# Shaping a minibinder for a yeast HPt domain

Target, an HPt domain-containing protein from Saccharomycetales: MTTDIINWTIFNELQTMDEDEPGFSKSLIQTFIEQAQEIFKDIDSKLDSKEPDLNSLSSLGHYLKGSAASLGLVKIQEQCERIQNYGLKKNFDGGLNDRNWEDAIKEALEKAREEFVNARSFFSDYYKEEL

Starting binder: MSARERRRAHAKAAQEFILYLLMGRPDASFLESFREFIEEVAEDAEDERDERLLRLLRRAYDARAAQ

Predicted structure:
């Protein structure tokens, strides 16, 4: 069953802070959205380069993974972990499937973008405004 | 300082710490300041609202400190 976009325990904890500091949860979510958009763009750019730097891609995945984990964005976190590990040339989950590392990272990025759209739709509905 | 005032001050400080954590690449000095803030909140904790803030702060700290 799909409690799958977010960890509700974490999201509820964020929400309770809004009682003490109005806009608390929303500001964190908005900041994450800006960060994710920049990181996705940077990963795309690096993947389009003549010789993609896998270590740089890994670092970007690792960073966004931490941000997603902090906010309970489980599905985004999972794809960031794939980017992180494939950038280190680790087929930790068996998901390489006879592809090169760059193509596996590209797929993980595509899935992260899909989950990002889902998360934004959820948050827009929750906050009753386009995020 | 009343409990309500304390919780509001802690929430505002927590927001600032976490926003910086998300926006920037925090160095060791920032992470130490964040840890010290967590200890302050823990020392002052009185109820479930305080404990929820502690869980949130520790989660954010651990996500970055492990990187």
């Amino acid at each position: 069953m799909t409690t799958d976009i977010i960890n509700w325990t974490i999201f509820n904890e964020l929400q309770t802070m809004d009682e003490d500091e109005p806009g608390f949860s929303k500001s964190l979510i908005q900041t994450f959205i800006e960060q994710a958009q920049e990181i996705f763009k940077d990963i795309d750019s690096k993947l389009d380069s003549k010789e993609p730097d896998l270590n740089s891609l890994s670092s970007l995945g690792h960073y966004l993974k931490g941000s997603a984990a902090s906010l309970g964005l489980v599905k985004i976190q999972e794809q960031c972990e794939r980017i992180q590990n494939y950038g280190l040339k680790k087929n930790f989950d068996g998901g390489l499937n006879d592809r090169n590392w760059e193509d596996a990272i590209k797929e993980a990025l595509e899935k992260a973008r899909e989950e990002f759209v889902n998360a934004r739709s959820f948050f827009s509905d929750y906050y009753k405004e386009e995020l | 300082m009343s409990a309500r005032e304390r919780r509001r001050a802690h929430a505002k400080a927590a927001q600032e710490f976490i926003l910086y954590l998300l926006m920037g690449r925090p160095d060791a000095s920032f992470l130490e300041s964040f840890r010290e803030f967590i200890e302050e909140v823990a020392e002052d904790a009185e109820d479930e609202r305080d404990e929820r803030l502690l869980r949130l702060l520790r989660r954010a700290y651990d996500a970055r400190a492990a990187q």

The target's site is largely helical, with acidic residues (Glu13, Asp20, Glu21), hydrophobic ones (Leu14, Met17, Phe24, Leu28) and a stretch from His62 to Ser70. The binder meets it mainly through helices 1 and 3.

All structures and outcomes here come from computation, not experiment. Each design is compared with the parent sequence, meaning the best binder so far. Residues belong to the binder unless marked as the target's.

## The binder's two contact helices

Q: Relative to the parent sequence, is L21W predicted to bind more tightly or more loosely?

A: More loosely. The backbone of Leu21 hydrogen-bonds to target Tyr63, whereas Trp21 only grazes it. Neighbouring Leu22 also loses contact with target Leu28.

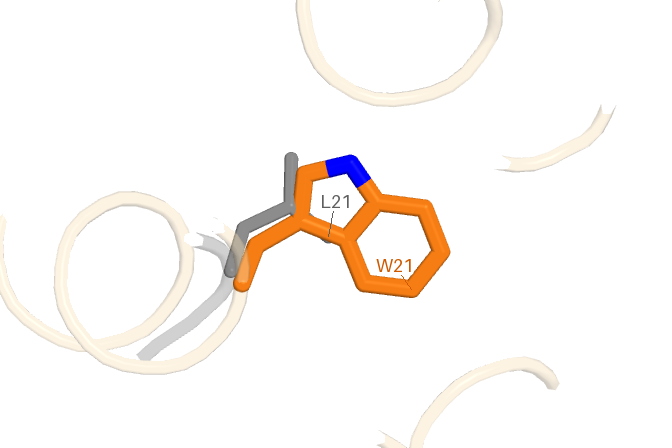
L21W, with the old side chain gray and the new one orange; target residues, blue elsewhere, are too distant to appear. Throughout, dashed lines are the polar contacts of just the one model drawn; only those that persist from model to model count as bonds in the text.

Q: For predicted binding, is A60V an upgrade or a downgrade?

A: Neither; a sideways move, so Ala60 stays. Valine rests against target Ser70, which alanine hardly reaches, but losses elsewhere, including Ala63 against target Gly66, may offset this.

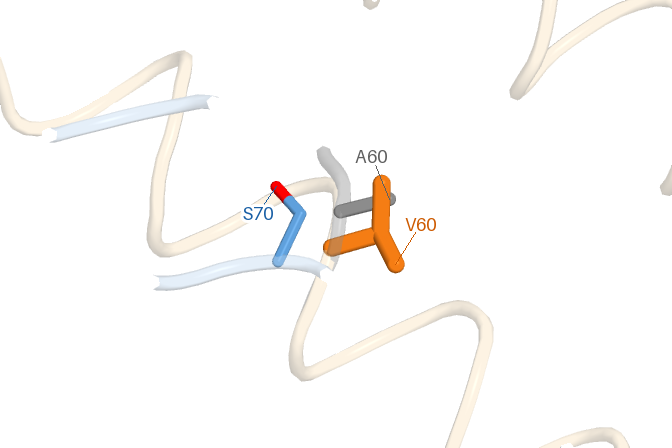
A60V beside target Ser70.

Q: What is the predicted binding consequence of A11H?

A: Steep decline. His11 keeps alanine's contact with target Asp20 and adds a hydrogen bond, but Arg8, Lys12 and Leu19 all lose contacts. The ring may fit poorly enough to displace its neighbours.

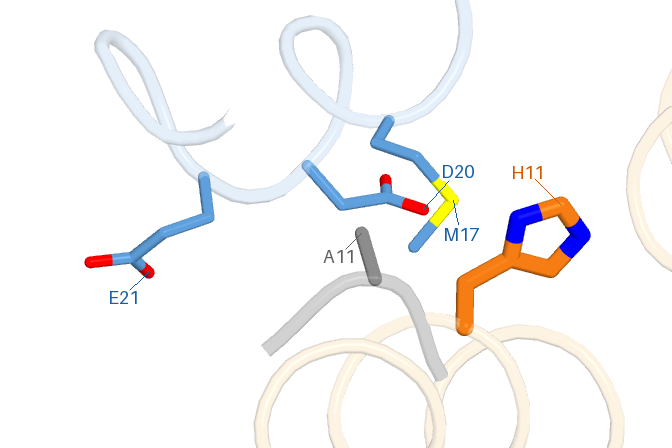
A11H with target Met17, Asp20 and Glu21.

Q: Is A14M expected to make the binder stickier?

A: No, far less sticky. Ala14 brushes target Phe24, while methionine finds no stable partner, and Ile18 leaves target Leu28. The longer side chain perhaps disturbs how helix 1 sits.

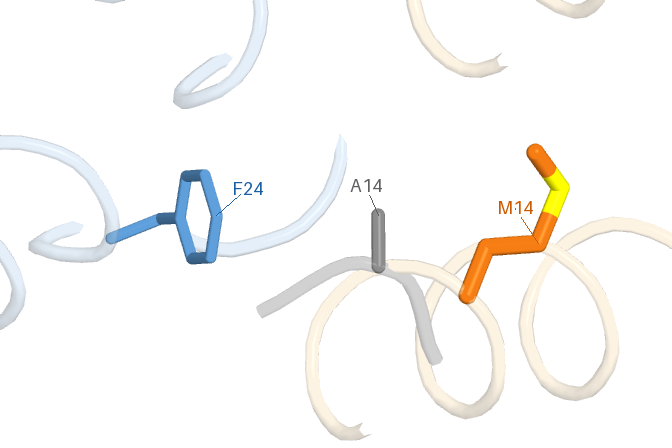
A14M near target Phe24.

Q: Is A11V modelled as a tighter or a looser binder?

A: Tighter, and it becomes the parent sequence. Alanine touches only target Asp20; valine also reaches target Met17 and Phe24, and Arg7 gains a salt bridge to target Asp20. A compact, branched hydrophobe seems to suit this border between charged and nonpolar surface.

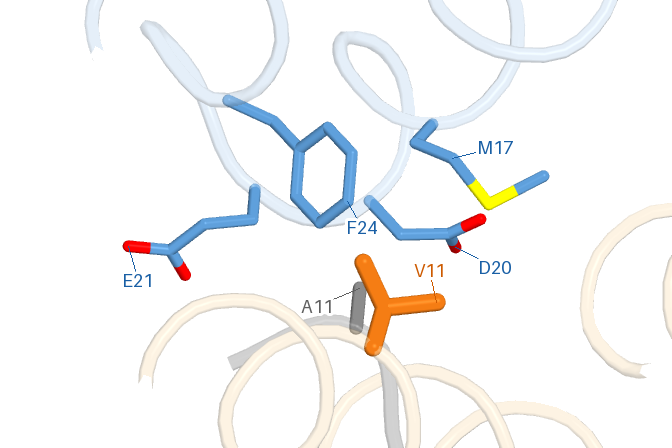
A11V among target Met17, Asp20, Glu21 and Phe24.

## The acidic edge and its neighbours

Q: Is R55Y a predicted upgrade or downgrade?

A: A downgrade. On helix 3, Arg55 forms a salt bridge with target Glu13. Tyrosine lies against target Thr9 and Glu13 but cannot pair charges, and Arg59 loses its own bridge to that glutamate. A new one from Arg52 apparently does not compensate.

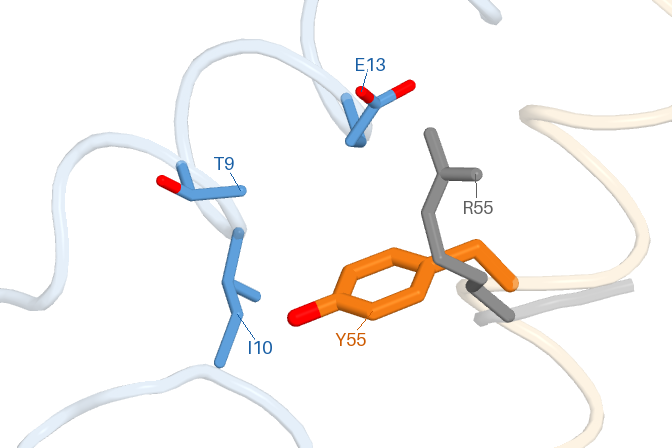
R55Y with target Thr9, Ile10 and Glu13.

Q: What does R7K/R52K/L53V/R55G do to computed binding?

A: It brings a large decline. The salt bridges from Arg7 to target Asp20 and from Arg55 to target Glu13 vanish, while positions 52 and 53 keep their partners. Lost charge pairing is a plausible cause, though no mutation is isolated.

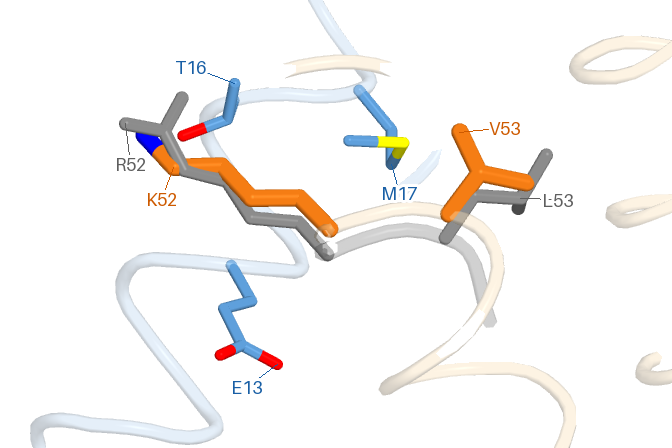
R52K and L53V near target Glu13, Thr16 and Met17.

Q: Is Q15F/L19V/M23H/L56F predicted to make the binder stickier?

A: No, much less sticky. Phe15 adds packing but gives up glutamine's hydrogen bond to target Ser27. Leu19 lies across target Ser27, Leu28 and Thr31, a surface valine scarcely reaches. His23 meets target Thr31, while position 56 loses target Phe24. The blame cannot be apportioned.

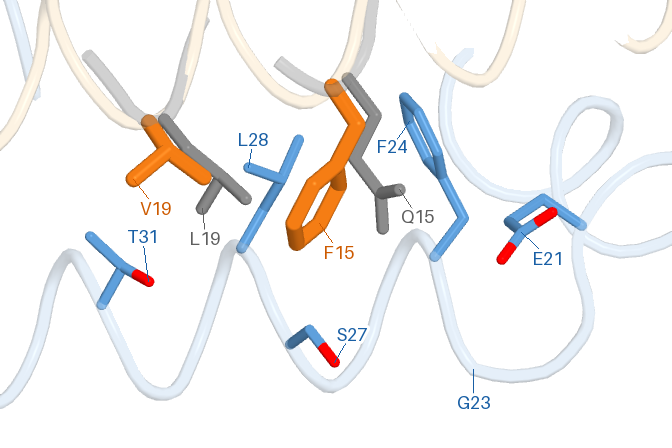
Q15F and L19V facing target Phe24, Ser27, Leu28 and Thr31.

Q: Is K12R expected to tighten or loosen binding?

A: Neither; predicted affinity roughly matches the parent sequence, which keeps Lys12. Arginine turns this helix 1 contact with target Glu21 into a salt bridge, which may be worth little if water competes for the charges.

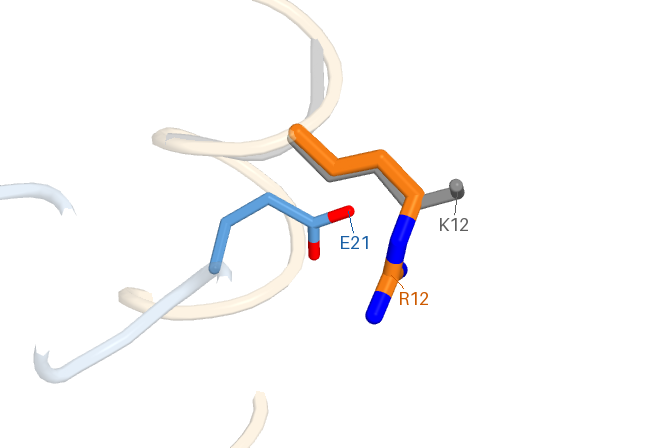
K12R beside target Glu21.

## Around the hydrophobic patch

Q: For modelled binding, is V11Y/I18V/L22I/L56S an upgrade or a downgrade?

A: A major downgrade, and the binder shifts position. Residues 18 and 22 leave target Leu28, and residue 11 loses target Phe24. Ser56 hydrogen-bonds to the backbone of target Glu13, whereas leucine covers target Leu14 and Phe24. Reshaping so many hydrophobic side chains probably undoes the fit.

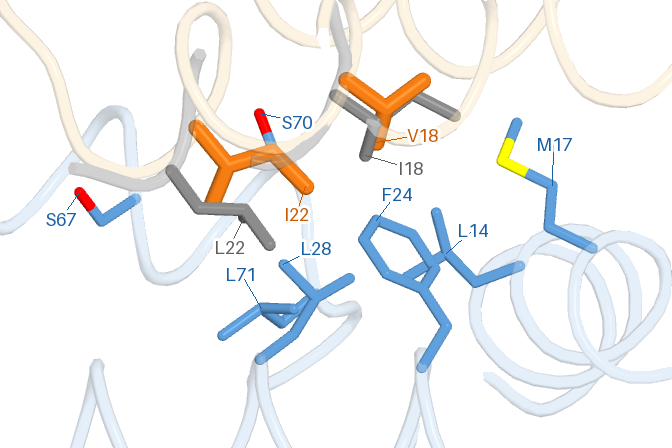
L22I and I18V, with the old binder laid onto the new pose, near target Met17, Phe24, Leu28 and Ser67.

Q: What is the predicted consequence of K12R/L19W/M23S/A63Q?

A: Decline. Trp19 retains target Thr31 but loses target Ser27 and Leu28. Ser23 remains peripheral, and Gln63 adds target Ala69. Since K12R alone is neutral, suspicion falls on the other mutations or their combination.

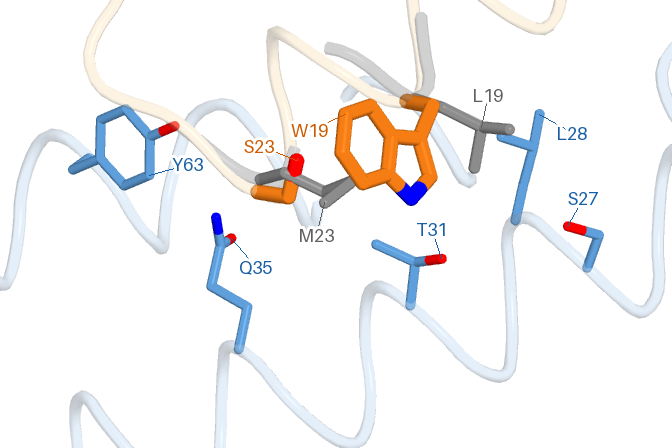
L19W and M23S with target Ser27, Leu28, Thr31, Gln35 and Tyr63.

Q: Does R8Y/L22F/L56F/R64P make the modelled binder stickier?

A: No, far less sticky. Tyr8 still touches target Asp20, Phe22 adds target Phe32 and Leu71, and Phe56 trades target Phe24 for Leu28. Pro64, however, lacks arginine's hydrogen bonds to target Tyr63 and Ser67 and may distort helix 3. Any of these changes could contribute.

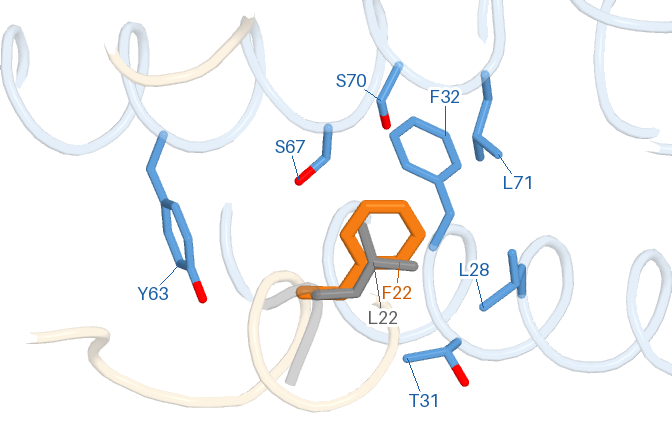
L22F among target Leu28, Thr31, Phe32, Ser67 and Leu71.

Q: Is L53I predicted to bind more tightly or more loosely?

A: More loosely. Both side chains sit against target Met17, so the local contact does not explain the result. Isoleucine branches nearer the backbone and might nudge helix 3, where Arg49 loses its salt bridge to target Glu19.

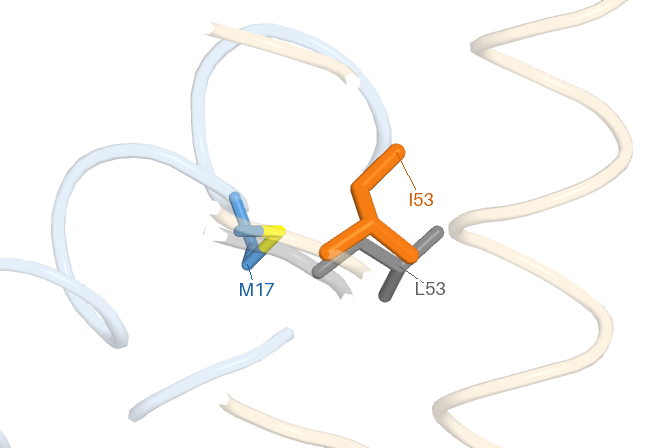
L53I against target Met17.

## Polar borders of the site

Q: Is Q15E a computed upgrade or downgrade?

A: A downgrade. Glutamate preserves glutamine's contact with target Phe24 and hydrogen bond to target Ser27, but its negative charge sits close to target Glu21, where repulsion is likely.

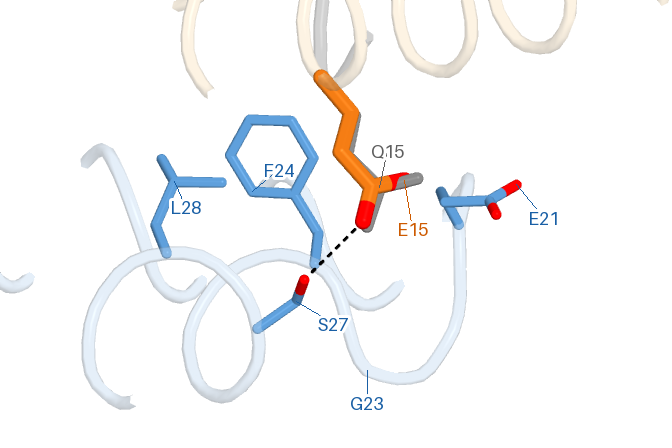
Q15E near target Glu21, Phe24 and Ser27.

Q: Which word describes the predicted effect of R59Q on binding?

A: Decline. Glutamine still touches target Ile10 and Ser70 and adds a hydrogen bond to the backbone of target Ala69. The salt bridge to target Glu13 disappears, again suggesting that positive charge suits this part of helix 3.

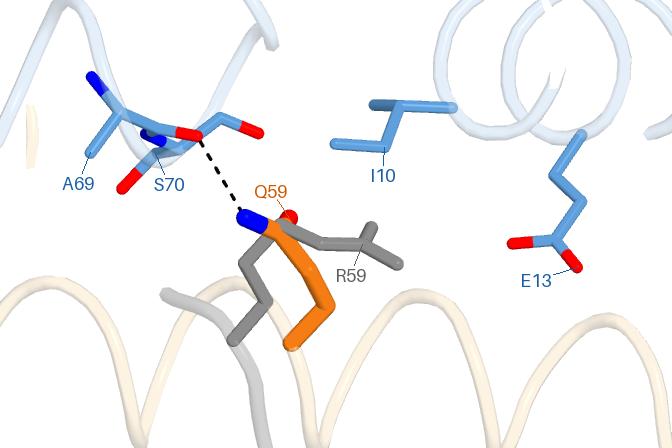
R59Q with target Ile10, Glu13, Ala69 and Ser70.

Q: Is M23R expected to make the binder stickier?

A: Yes, stickier, and it joins A11V in the parent sequence. At the end of helix 1, Met23 only skims target Thr31, Gln35 and Tyr63, whereas arginine settles against that threonine. Methionine makes the same contact in some poorer designs, so this is at most a partial explanation.

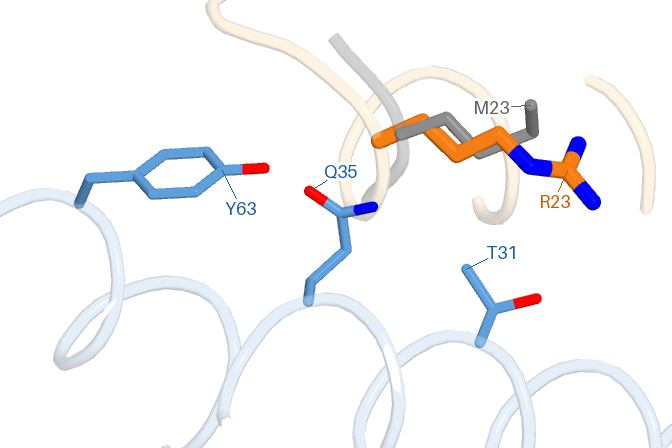
M23R beside target Thr31, Gln35 and Tyr63.

Q: Is Q15E/R49V/R52A/L56I modelled as a tighter or a looser binder?

A: Tighter, and all four mutations carry forward. Val49 exchanges salt bridges to target Glu19 and Asp20 for contact with target Thr16, which position 52 releases. Ile56 keeps target Leu14 and swaps target Phe24 for Glu13 and Met17. Glu15 remains near target Glu21. Given its earlier cost alone, the helix 3 mutations may together outweigh it.

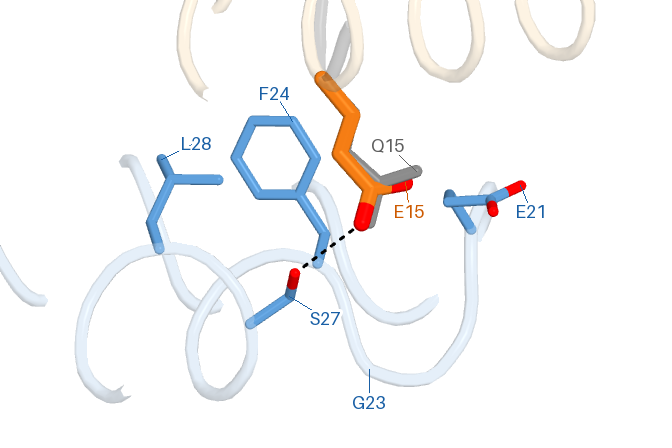
Q15E with target Glu21, Phe24, Ser27 and Leu28.

Q: For predicted binding, is A14Y/L21Y/R55N/Q67Y an upgrade or a downgrade?

A: A severe downgrade, and the parent sequence stands. No reliable arrangement of the complex emerges, so new contacts cannot be read. The replaced residues face target Phe24, Tyr63, Glu13 and His62, respectively, and earlier single mutations at 14, 21 and 55 also fare poorly.

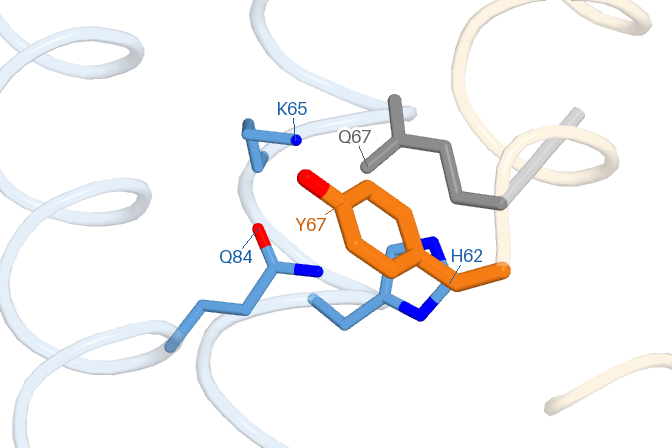
Q67Y with target His62, Lys65 and Gln84.

## The whole interface

The best design, A11V/Q15E/M23R/R49V/R52A/L56I, is predicted to bind far better than the starting binder.

Final sequence: MSARERRRAHVKAAEEFILYLLRGRPDASFLESFREFIEEVAEDAEDEVDEALLRILRRAYDARAAQ

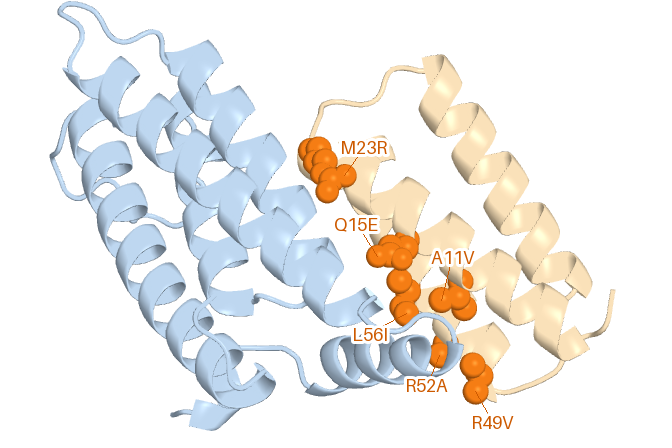
The final complex, with the target pale blue, the binder pale orange and the mutated side chains as orange spheres.

The predictions favor an aliphatic centre: Val11 against target Met17 and Phe24; Ile18, Leu19 and Leu22 over target Leu28; and Leu53 with Leu56 or Ile56 beside target Met17 and Leu14. They also favor arginine at 23. Val49, Ala52 and Ile56 are supported only as a group, alongside Glu15.

Around that centre, favored designs pair Arg7 with target Asp20, and Arg55 and Arg59 with target Glu13. They keep hydrogen bonds from position 15 to target Ser27, from the Leu21 backbone to target Tyr63, and from Arg64 to target Tyr63 and Ser67.

The predictions argue against histidine at 11, bulkier residues at 14 and 21, isoleucine at 53, Q15E on its own, and removing the charge at 55 or 59. They tend to reward added contact when the surrounding fit is preserved.